The starting design is a 69-residue minibinder that rests two helices and a loop against a DUF3168 domain-containing protein from Sinorhizobium.

Target sequence: MEEAITALLSGVAGGRRFWTRAPQKQADGSAMPRPYVVLFRIDGVPSYHYRGRDLISSRIQANCYSDTFTSAKQTARALIAAVEGHSAGIIQGIFIEDAGRDVTASDPGEVTPLFAIAVEFTVIHSA

Starting design: GHEMIVLALFQSYRVRGPEAARAALRDVFNHPDISERERERILRVVNRRYPHEEEFRRLVREELEAARQ

Computed backbone of the complex, before any changes:
């Protein structure tokens, strides 16, 4: 599931999307460019049969970081546009639960960026 | 929550200085998604979290007043 979401987000934030934490530095030692996205799997409930399949409902939080509030909001909107209503492969559907709010959690390995907007969405998928 | 917006504004002030903080405050206070009620809540959080940061609090009030013009 995570690989499919990573692929959907390839056009968001210049392709800078990371699960759990972002590197503080790029491979060349320079600071991580802004914007970037950090994704967390908050919950994964194996929860129901559909047409004889076991499906998983995974809740994802995507933190959109940038140097300005406007850029963070724009990144969050682009992320929503990339995932909302998607259905292909192992993904049966993606539903936006929260279209943007402040979050207190930061990437544990990152110096806290100046602005962060969180998007929460549910992914219904096969195991 | 407006706690993270206020934290980011204060970090701009501390890390980048007063001029960067003014630019960040303008960006927030003039954003279409930020209502007058949300502006007021931001000011309240600034006053609660940074009661002794006299320069920062002044910058916030000045940029808030400018946004209302």
């Amino acid at each position: 599931m995570e690989e499919a979401i990573t692929a959907l987000l390839s056009g968001v934030a210049g392709g800078r999307r990371f699960w759990t934490r972002a590197p503080q530095k790029q491979a060349d030692g320079s600071a991580m460019p802004r914007p970037y996205v950090v994704l967390f799997r908050i919950d994964g409930v194996p929860s129901y049969h559909y047409r004889g399949r076991d499906l998983i409902s995974s809740r994802i939080q995507a933190n959109c970081y940038s140097d300005t509030f406007t850029s963070a909001k724009q990144t969050a909107r682009a992320l929503i546009a990339a995932v909302e209503g998607h259905s292909a492969g192992i993904i049966q559907g993606i539903f936006i639960e929260d279209a943007g709010r402040d979050v207190t959690a930061s990437d544990p390995g990152e110096v806290t960026p100046l602005f962060a907007i969180a998007v929460e969405f549910t992914v219904i998928h096969s195991a | 929550g407006h706690e993270m917006i206020v934290l980011a504004l204060f970090q701009s002030y501390r890390v980048r200085g007063p001029e960067a903080a003014r630019a960040a405050l303008r960006d927030v206070f003039n954003h279409p998604d930020i209502s007058e009620r949300e502006r007021e809540r931001i000011l309240r959080v600034v006053n609660r979290r940074y009661p002794h940061e006299e320069e920062f609090r002044r910058l916030v009030r000045e940029e808030l007043e400018a946004a209302r013009q």

On the binder's first helix, Met4 and Ile5 lie against the target loop around Asp102, while Ala8 and Leu9 meet target Phe115. Binder residues Ile5, Val28, His31 and Ile34 gather around target Phe69, with Asp27 and Asp33 making polar contacts nearby. All structures and binding outcomes here are computed, not measured.

## Variant 1: position 34

Problem: What does lysine in place of Ile34 do in the binder's loop?

Solution: It is predicted to diminish binding. Isoleucine packs against target Phe69, whereas lysine leaves the binder without a reliable pose. A charged side chain probably suits that aromatic surface poorly.

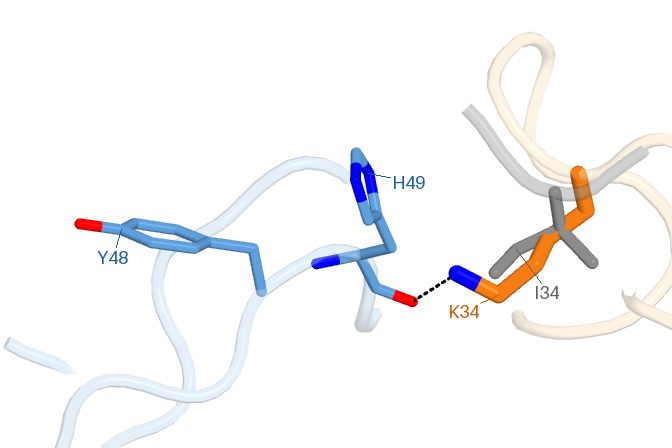
Lysine (orange) in place of Ile34 (gray), with the old binder overlaid on the new pose and target Tyr48 and His49 in blue. The close-ups each come from a single predicted structure, whose polar contacts are dashed; some don't hold up in repeat predictions, and the text doesn't count them.

## Variant 2: position 33

Problem: How does isoleucine in place of Asp33 fare in the same loop?

Solution: This is a poorer predicted binder. Aspartate forms salt bridges with target Lys73 and Arg77. Isoleucine cannot pair with those charges, which may explain why the binder's placement becomes uncertain.

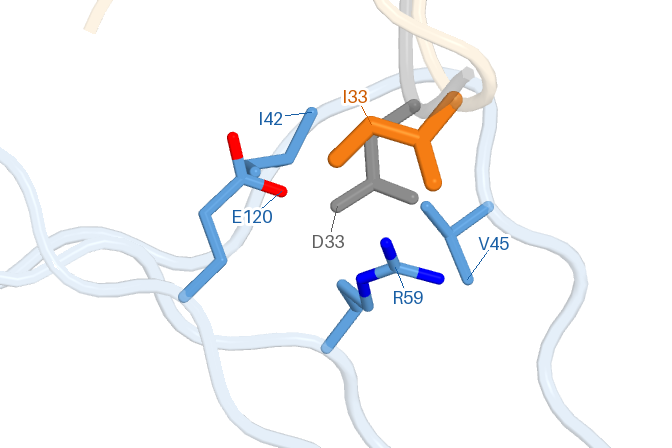
Isoleucine in place of Asp33, with the old binder overlaid on the new pose near target Ile42, Val45, Arg59 and Glu120.

## Variant 3: position 8

Problem: What follows from serine in place of Ala8 on the binder's first helix?

Solution: The edit is predicted to boost binding, and this variant becomes the current lead. Serine keeps alanine's contact with target Phe115, and its hydroxyl adds a hydrogen bond to the backbone of target Leu114, the likely source of the gain.

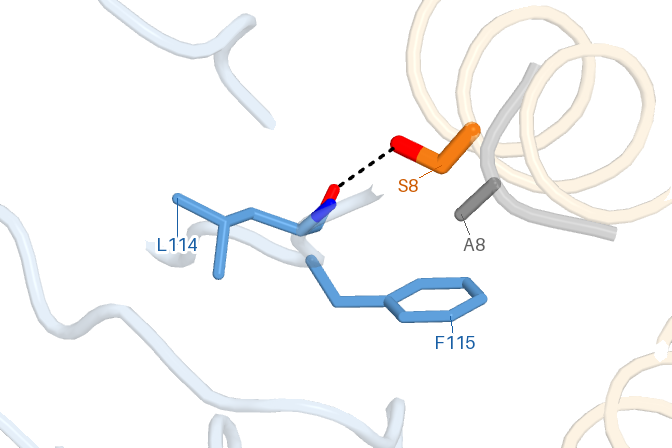
Serine in place of Ala8, beside target Leu114 and Phe115.

## Variant 4: position 5

Problem: What happens with threonine in place of Ile5, one helical turn away?

Solution: Predicted binding diminishes sharply. Isoleucine rests on target Phe69 and Asp102; with threonine, no dependable pose emerges. The shorter, more polar side chain probably covers the aromatic ring less well.

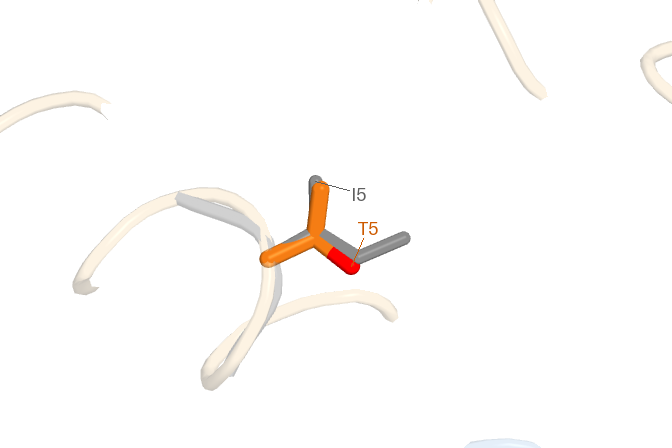
Threonine in place of Ile5, with the old binder overlaid on the new pose.

## Variant 5: positions 5 and 8

Problem: How do histidine in place of Ile5 and tyrosine in place of Ser8 fare together?

Solution: The result is a far poorer predicted binder. The edits remove the side chains that pack against target Phe69 and hydrogen-bond to target Leu114, and the pose is unresolved. This variant cannot separate their effects.

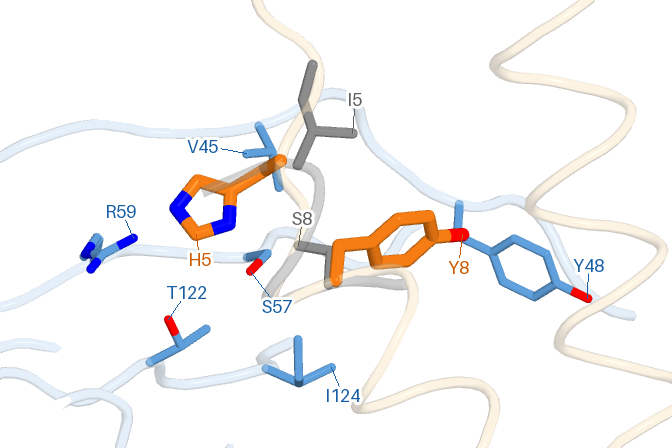
Histidine in place of Ile5 and tyrosine in place of Ser8, with the old binder overlaid on the new pose near target Tyr48, Arg59 and Ile124.

## Variant 6: positions 4 and 11

Problem: What comes of asparagine in place of Met4 and arginine in place of Gln11, both on the first helix?

Solution: Together they are predicted to boost binding, and both enter the current lead. Methionine packs along target Asp102, Val103 and Thr104. Asparagine's amide adds hydrogen bonds to Thr104 and the Asp102 backbone, plausibly suiting this polar loop. Gln11 rests on target Pro113, which arginine only grazes. Target Phe115 also gains contact with binder Val28 and loses it with Leu9.

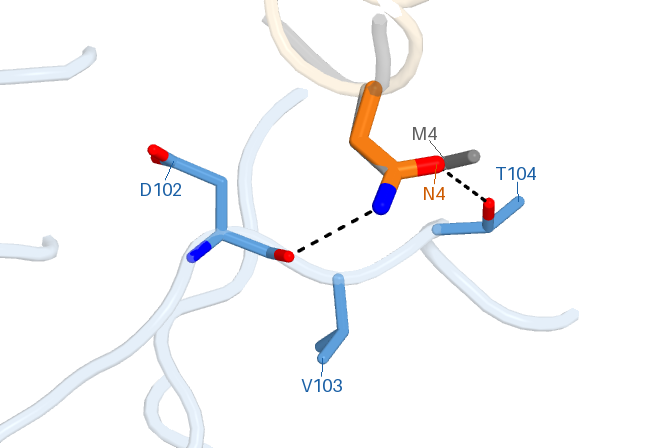
Asparagine in place of Met4, beside target Asp102, Val103 and Thr104.

## Variant 7: position 16

Problem: What does valine in place of Arg16 do farther along that helix?

Solution: It makes a poorer predicted binder. Arginine forms a salt bridge with target Asp67 and touches Leu114, though it sits near the target's like-charged Arg34. Valine exchanges all this for packing on target Pro113. The contacts alone do not settle why it falls behind.

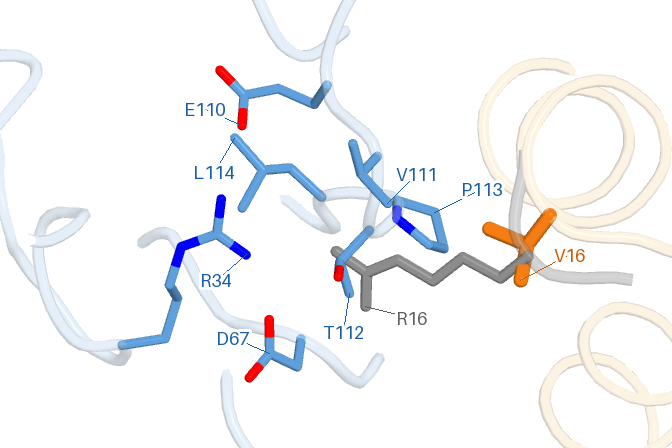
Valine in place of Arg16, with target Arg34, Asp67, Pro113 and Leu114.

## Variant 8: position 27

Problem: How does tyrosine in place of Asp27 fare on the binder's second helix?

Solution: It is predicted to diminish binding greatly. Aspartate hydrogen-bonds to the target backbone at Phe69 and Thr70, and to the Thr70 side chain. A bulky ring probably cannot reproduce this network, and the variant has no trustworthy pose.

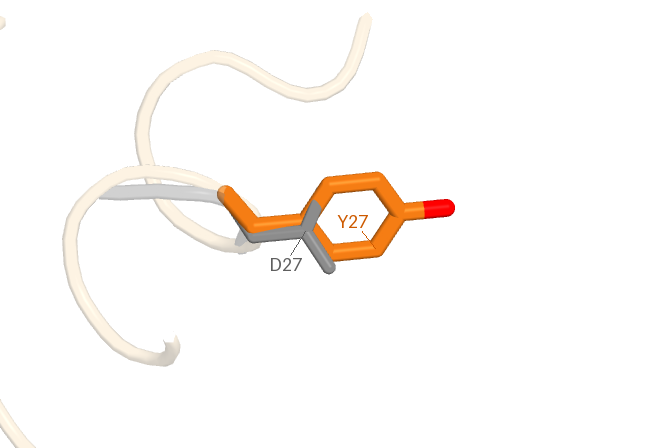
Tyrosine in place of Asp27, with the old binder overlaid on the new pose.

## Variant 9: position 8

Problem: What does tyrosine in place of Ser8 do by itself?

Solution: This is a much poorer predicted binder. Serine fits against target Leu114 and Phe115, while tyrosine leaves the pose in doubt, suggesting too little room. This edit could account for variant 5, so histidine's effect there remains unknown.

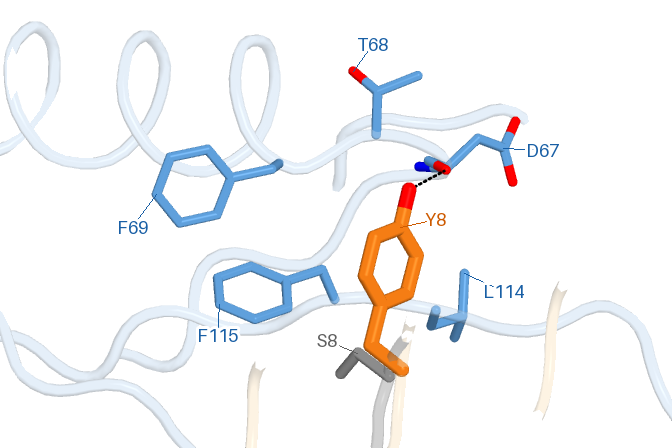
Tyrosine in place of Ser8, with target Phe69, Leu114 and Phe115.

## Variant 10: positions 24 and 28

Problem: What follows from glutamine in place of Ala24 and isoleucine in place of Val28 on the second helix?

Solution: The pair is predicted to diminish binding. Alanine just brushes target Phe115; glutamine packs against it and hydrogen-bonds to the target's Asp67 backbone. Isoleucine keeps valine's contacts with target Phe69 and Phe115. These contacts leave the decline unexplained.

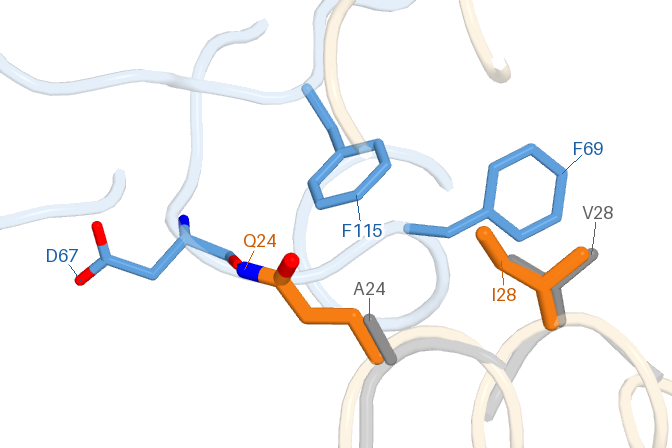
Glutamine in place of Ala24 and isoleucine in place of Val28, beside target Asp67, Phe69 and Phe115.

## Variant 11: position 27

Problem: What happens with serine in place of Asp27?

Solution: Predicted binding diminishes steeply. Without aspartate's hydrogen bonds to target Phe69 and Thr70, the binder cannot be placed with confidence. Since both small and large replacements fare badly, the carboxylate itself probably matters.

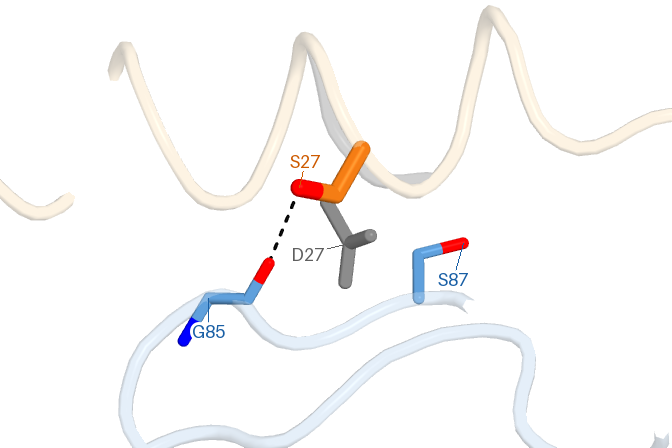
Serine in place of Asp27, with the old binder overlaid on the new pose near target Gly85 and Ser87.

## Variant 12: positions 16 and 24

Problem: How do lysine in place of Arg16 and glutamate in place of Ala24 perform?

Solution: They give a poorer predicted binder. Lysine stays positive but trades the salt bridge with target Asp67 for packing on Pro113. Glutamate meets target Phe115 more fully than alanine, and binder Asn4 and Leu9 gain packing on target Thr104 and Phe115, respectively. Both variants that enlarge Ala24 lose ground, but neither isolates that edit.

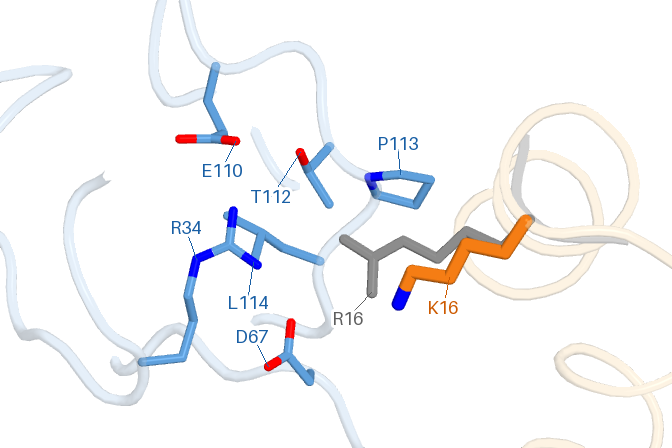
Lysine in place of Arg16, with target Arg34, Asp67 and Pro113.

## Variant 13: position 11

Problem: What does glutamine in place of Arg11, restoring the starting residue, do?

Solution: Predicted binding is about unchanged, and the current lead keeps arginine. Both side chains only skim target Pro113, although contacts shift elsewhere, including loss of binder Arg16's salt bridge. This points to Asn4 as the source of variant 6's gain.

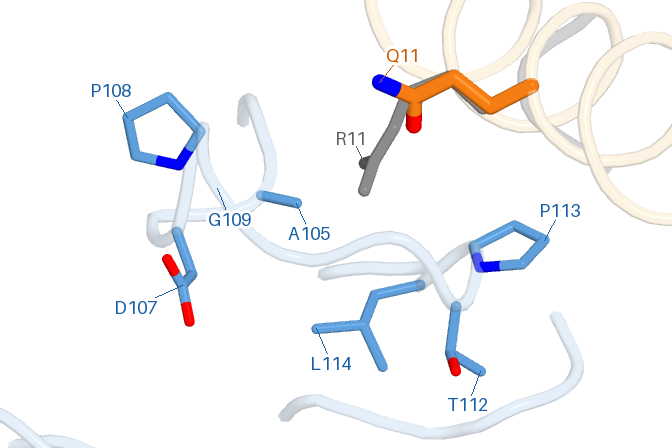
Glutamine in place of Arg11, near target Ala105, Thr112, Pro113 and Leu114.

## Variant 14: position 16

Problem: How does asparagine in place of Arg16 compare?

Solution: Predicted binding holds roughly level, so arginine stays. Asparagine loses the salt bridge with target Asp67 and scarcely reaches Pro113, while binder Leu9 regains target Phe115. The bridge therefore seems dispensable, and its loss alone is unlikely to explain variants 7 and 12.

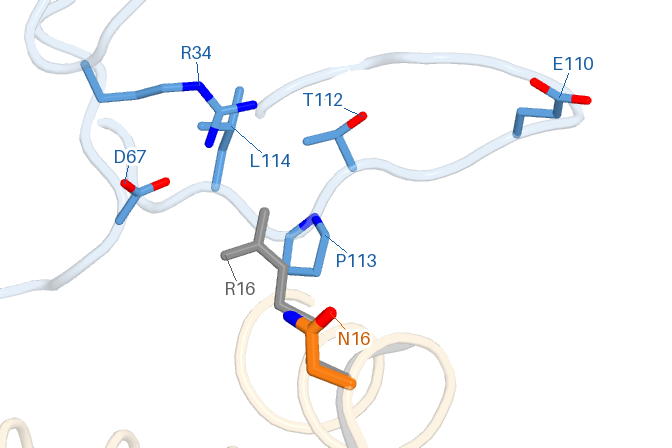
Asparagine in place of Arg16, with target Arg34, Asp67 and Pro113.

## Variant 15: position 5

Problem: What comes of leucine in place of Ile5?

Solution: This is a better predicted binder and becomes the current lead. Leucine retains contact with target Phe69 and Asp102 and also reaches Phe115, so its different branching apparently spans both rings. Elsewhere, binder His2 gains a hydrogen bond to target Asp102, Asn4 packs on target Thor104, and Leu9 replaces Val28 against Phe115.

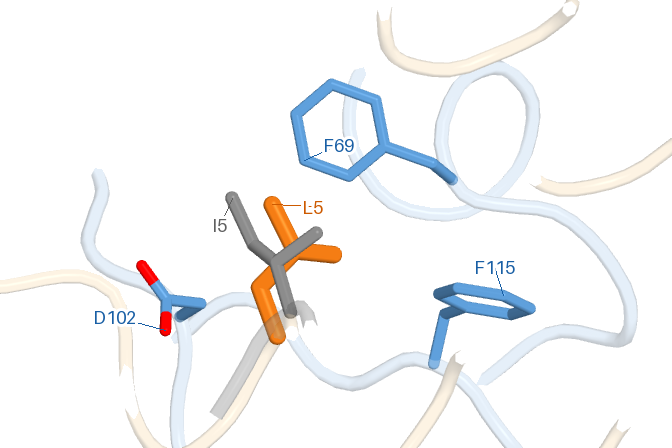
Leucine in place of Ile5, beside target Phe69, Asp102 and Phe115.

## Variant 16: position 12

Problem: What does valine in place of Ser12 do on the first helix?

Solution: It is predicted to boost binding and joins the current lead. Serine makes only glancing contact with target Pro113 and Phe115. Valine packs on both, its methyl groups probably a better match for these nonpolar rings.

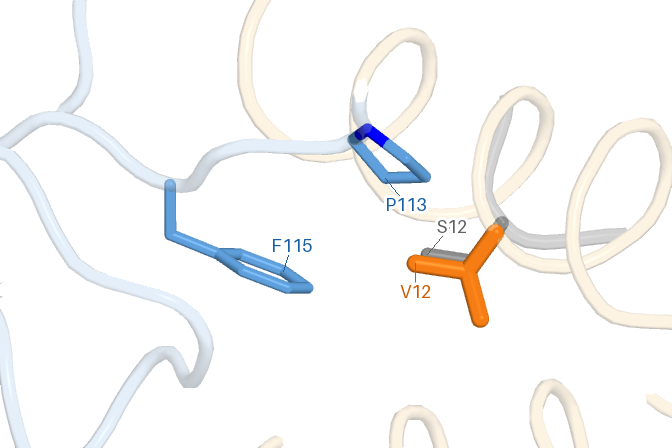
Valine in place of Ser12, beside target Pro113 and Phe115.

## What the predictions favor

Variant 16 is the best overall and a far better predicted binder than the start, with a confidently modelled interface. It carries the edits to Asn4, Leu5, Ser8, Arg11 and Val12.

Final design: GHENLVLSLFRVYRVRGPEAARAALRDVFNHPDISERERERILRVVNRRYPHEEEFRRLVREELEAARQ

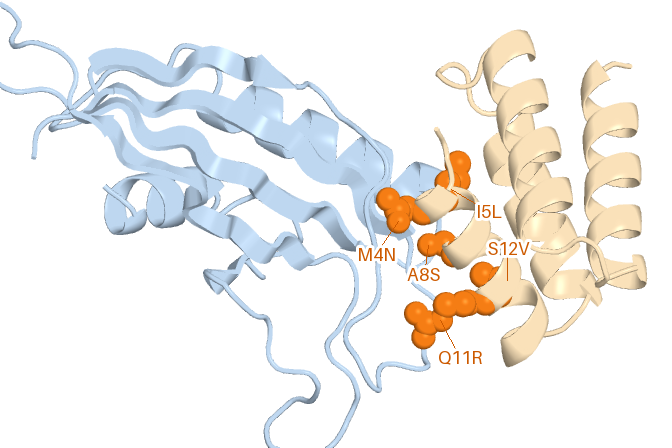
The final complex, with the target pale blue, the binder pale orange and side chains that differ from the start as orange spheres.

The predictions favor nonpolar cover over target Phe69, Pro113 and Phe115, supplied by leucine at binder position 5, valine at 12 and isoleucine at 34, with Leu9, Val28 and His31 alongside. Around this patch they favor compact polar groups: asparagine at 4 for target Thr104, serine at 8 for the target's Leu114 backbone, aspartate at 27 for target Thr70 and its neighboring backbone, and aspartate at 33 for target Lys73 and Arg77.

Binder position 11 accepts arginine or glutamine, and position 16 arginine or asparagine, though valine there is disfavored. The predictions weigh most heavily against replacing Asp27, placing a bulky ring at 8 or putting threonine at 5. They also discourage a positive charge at 34, loss of the negative charge at 33 and, less certainly, a larger side chain at 24.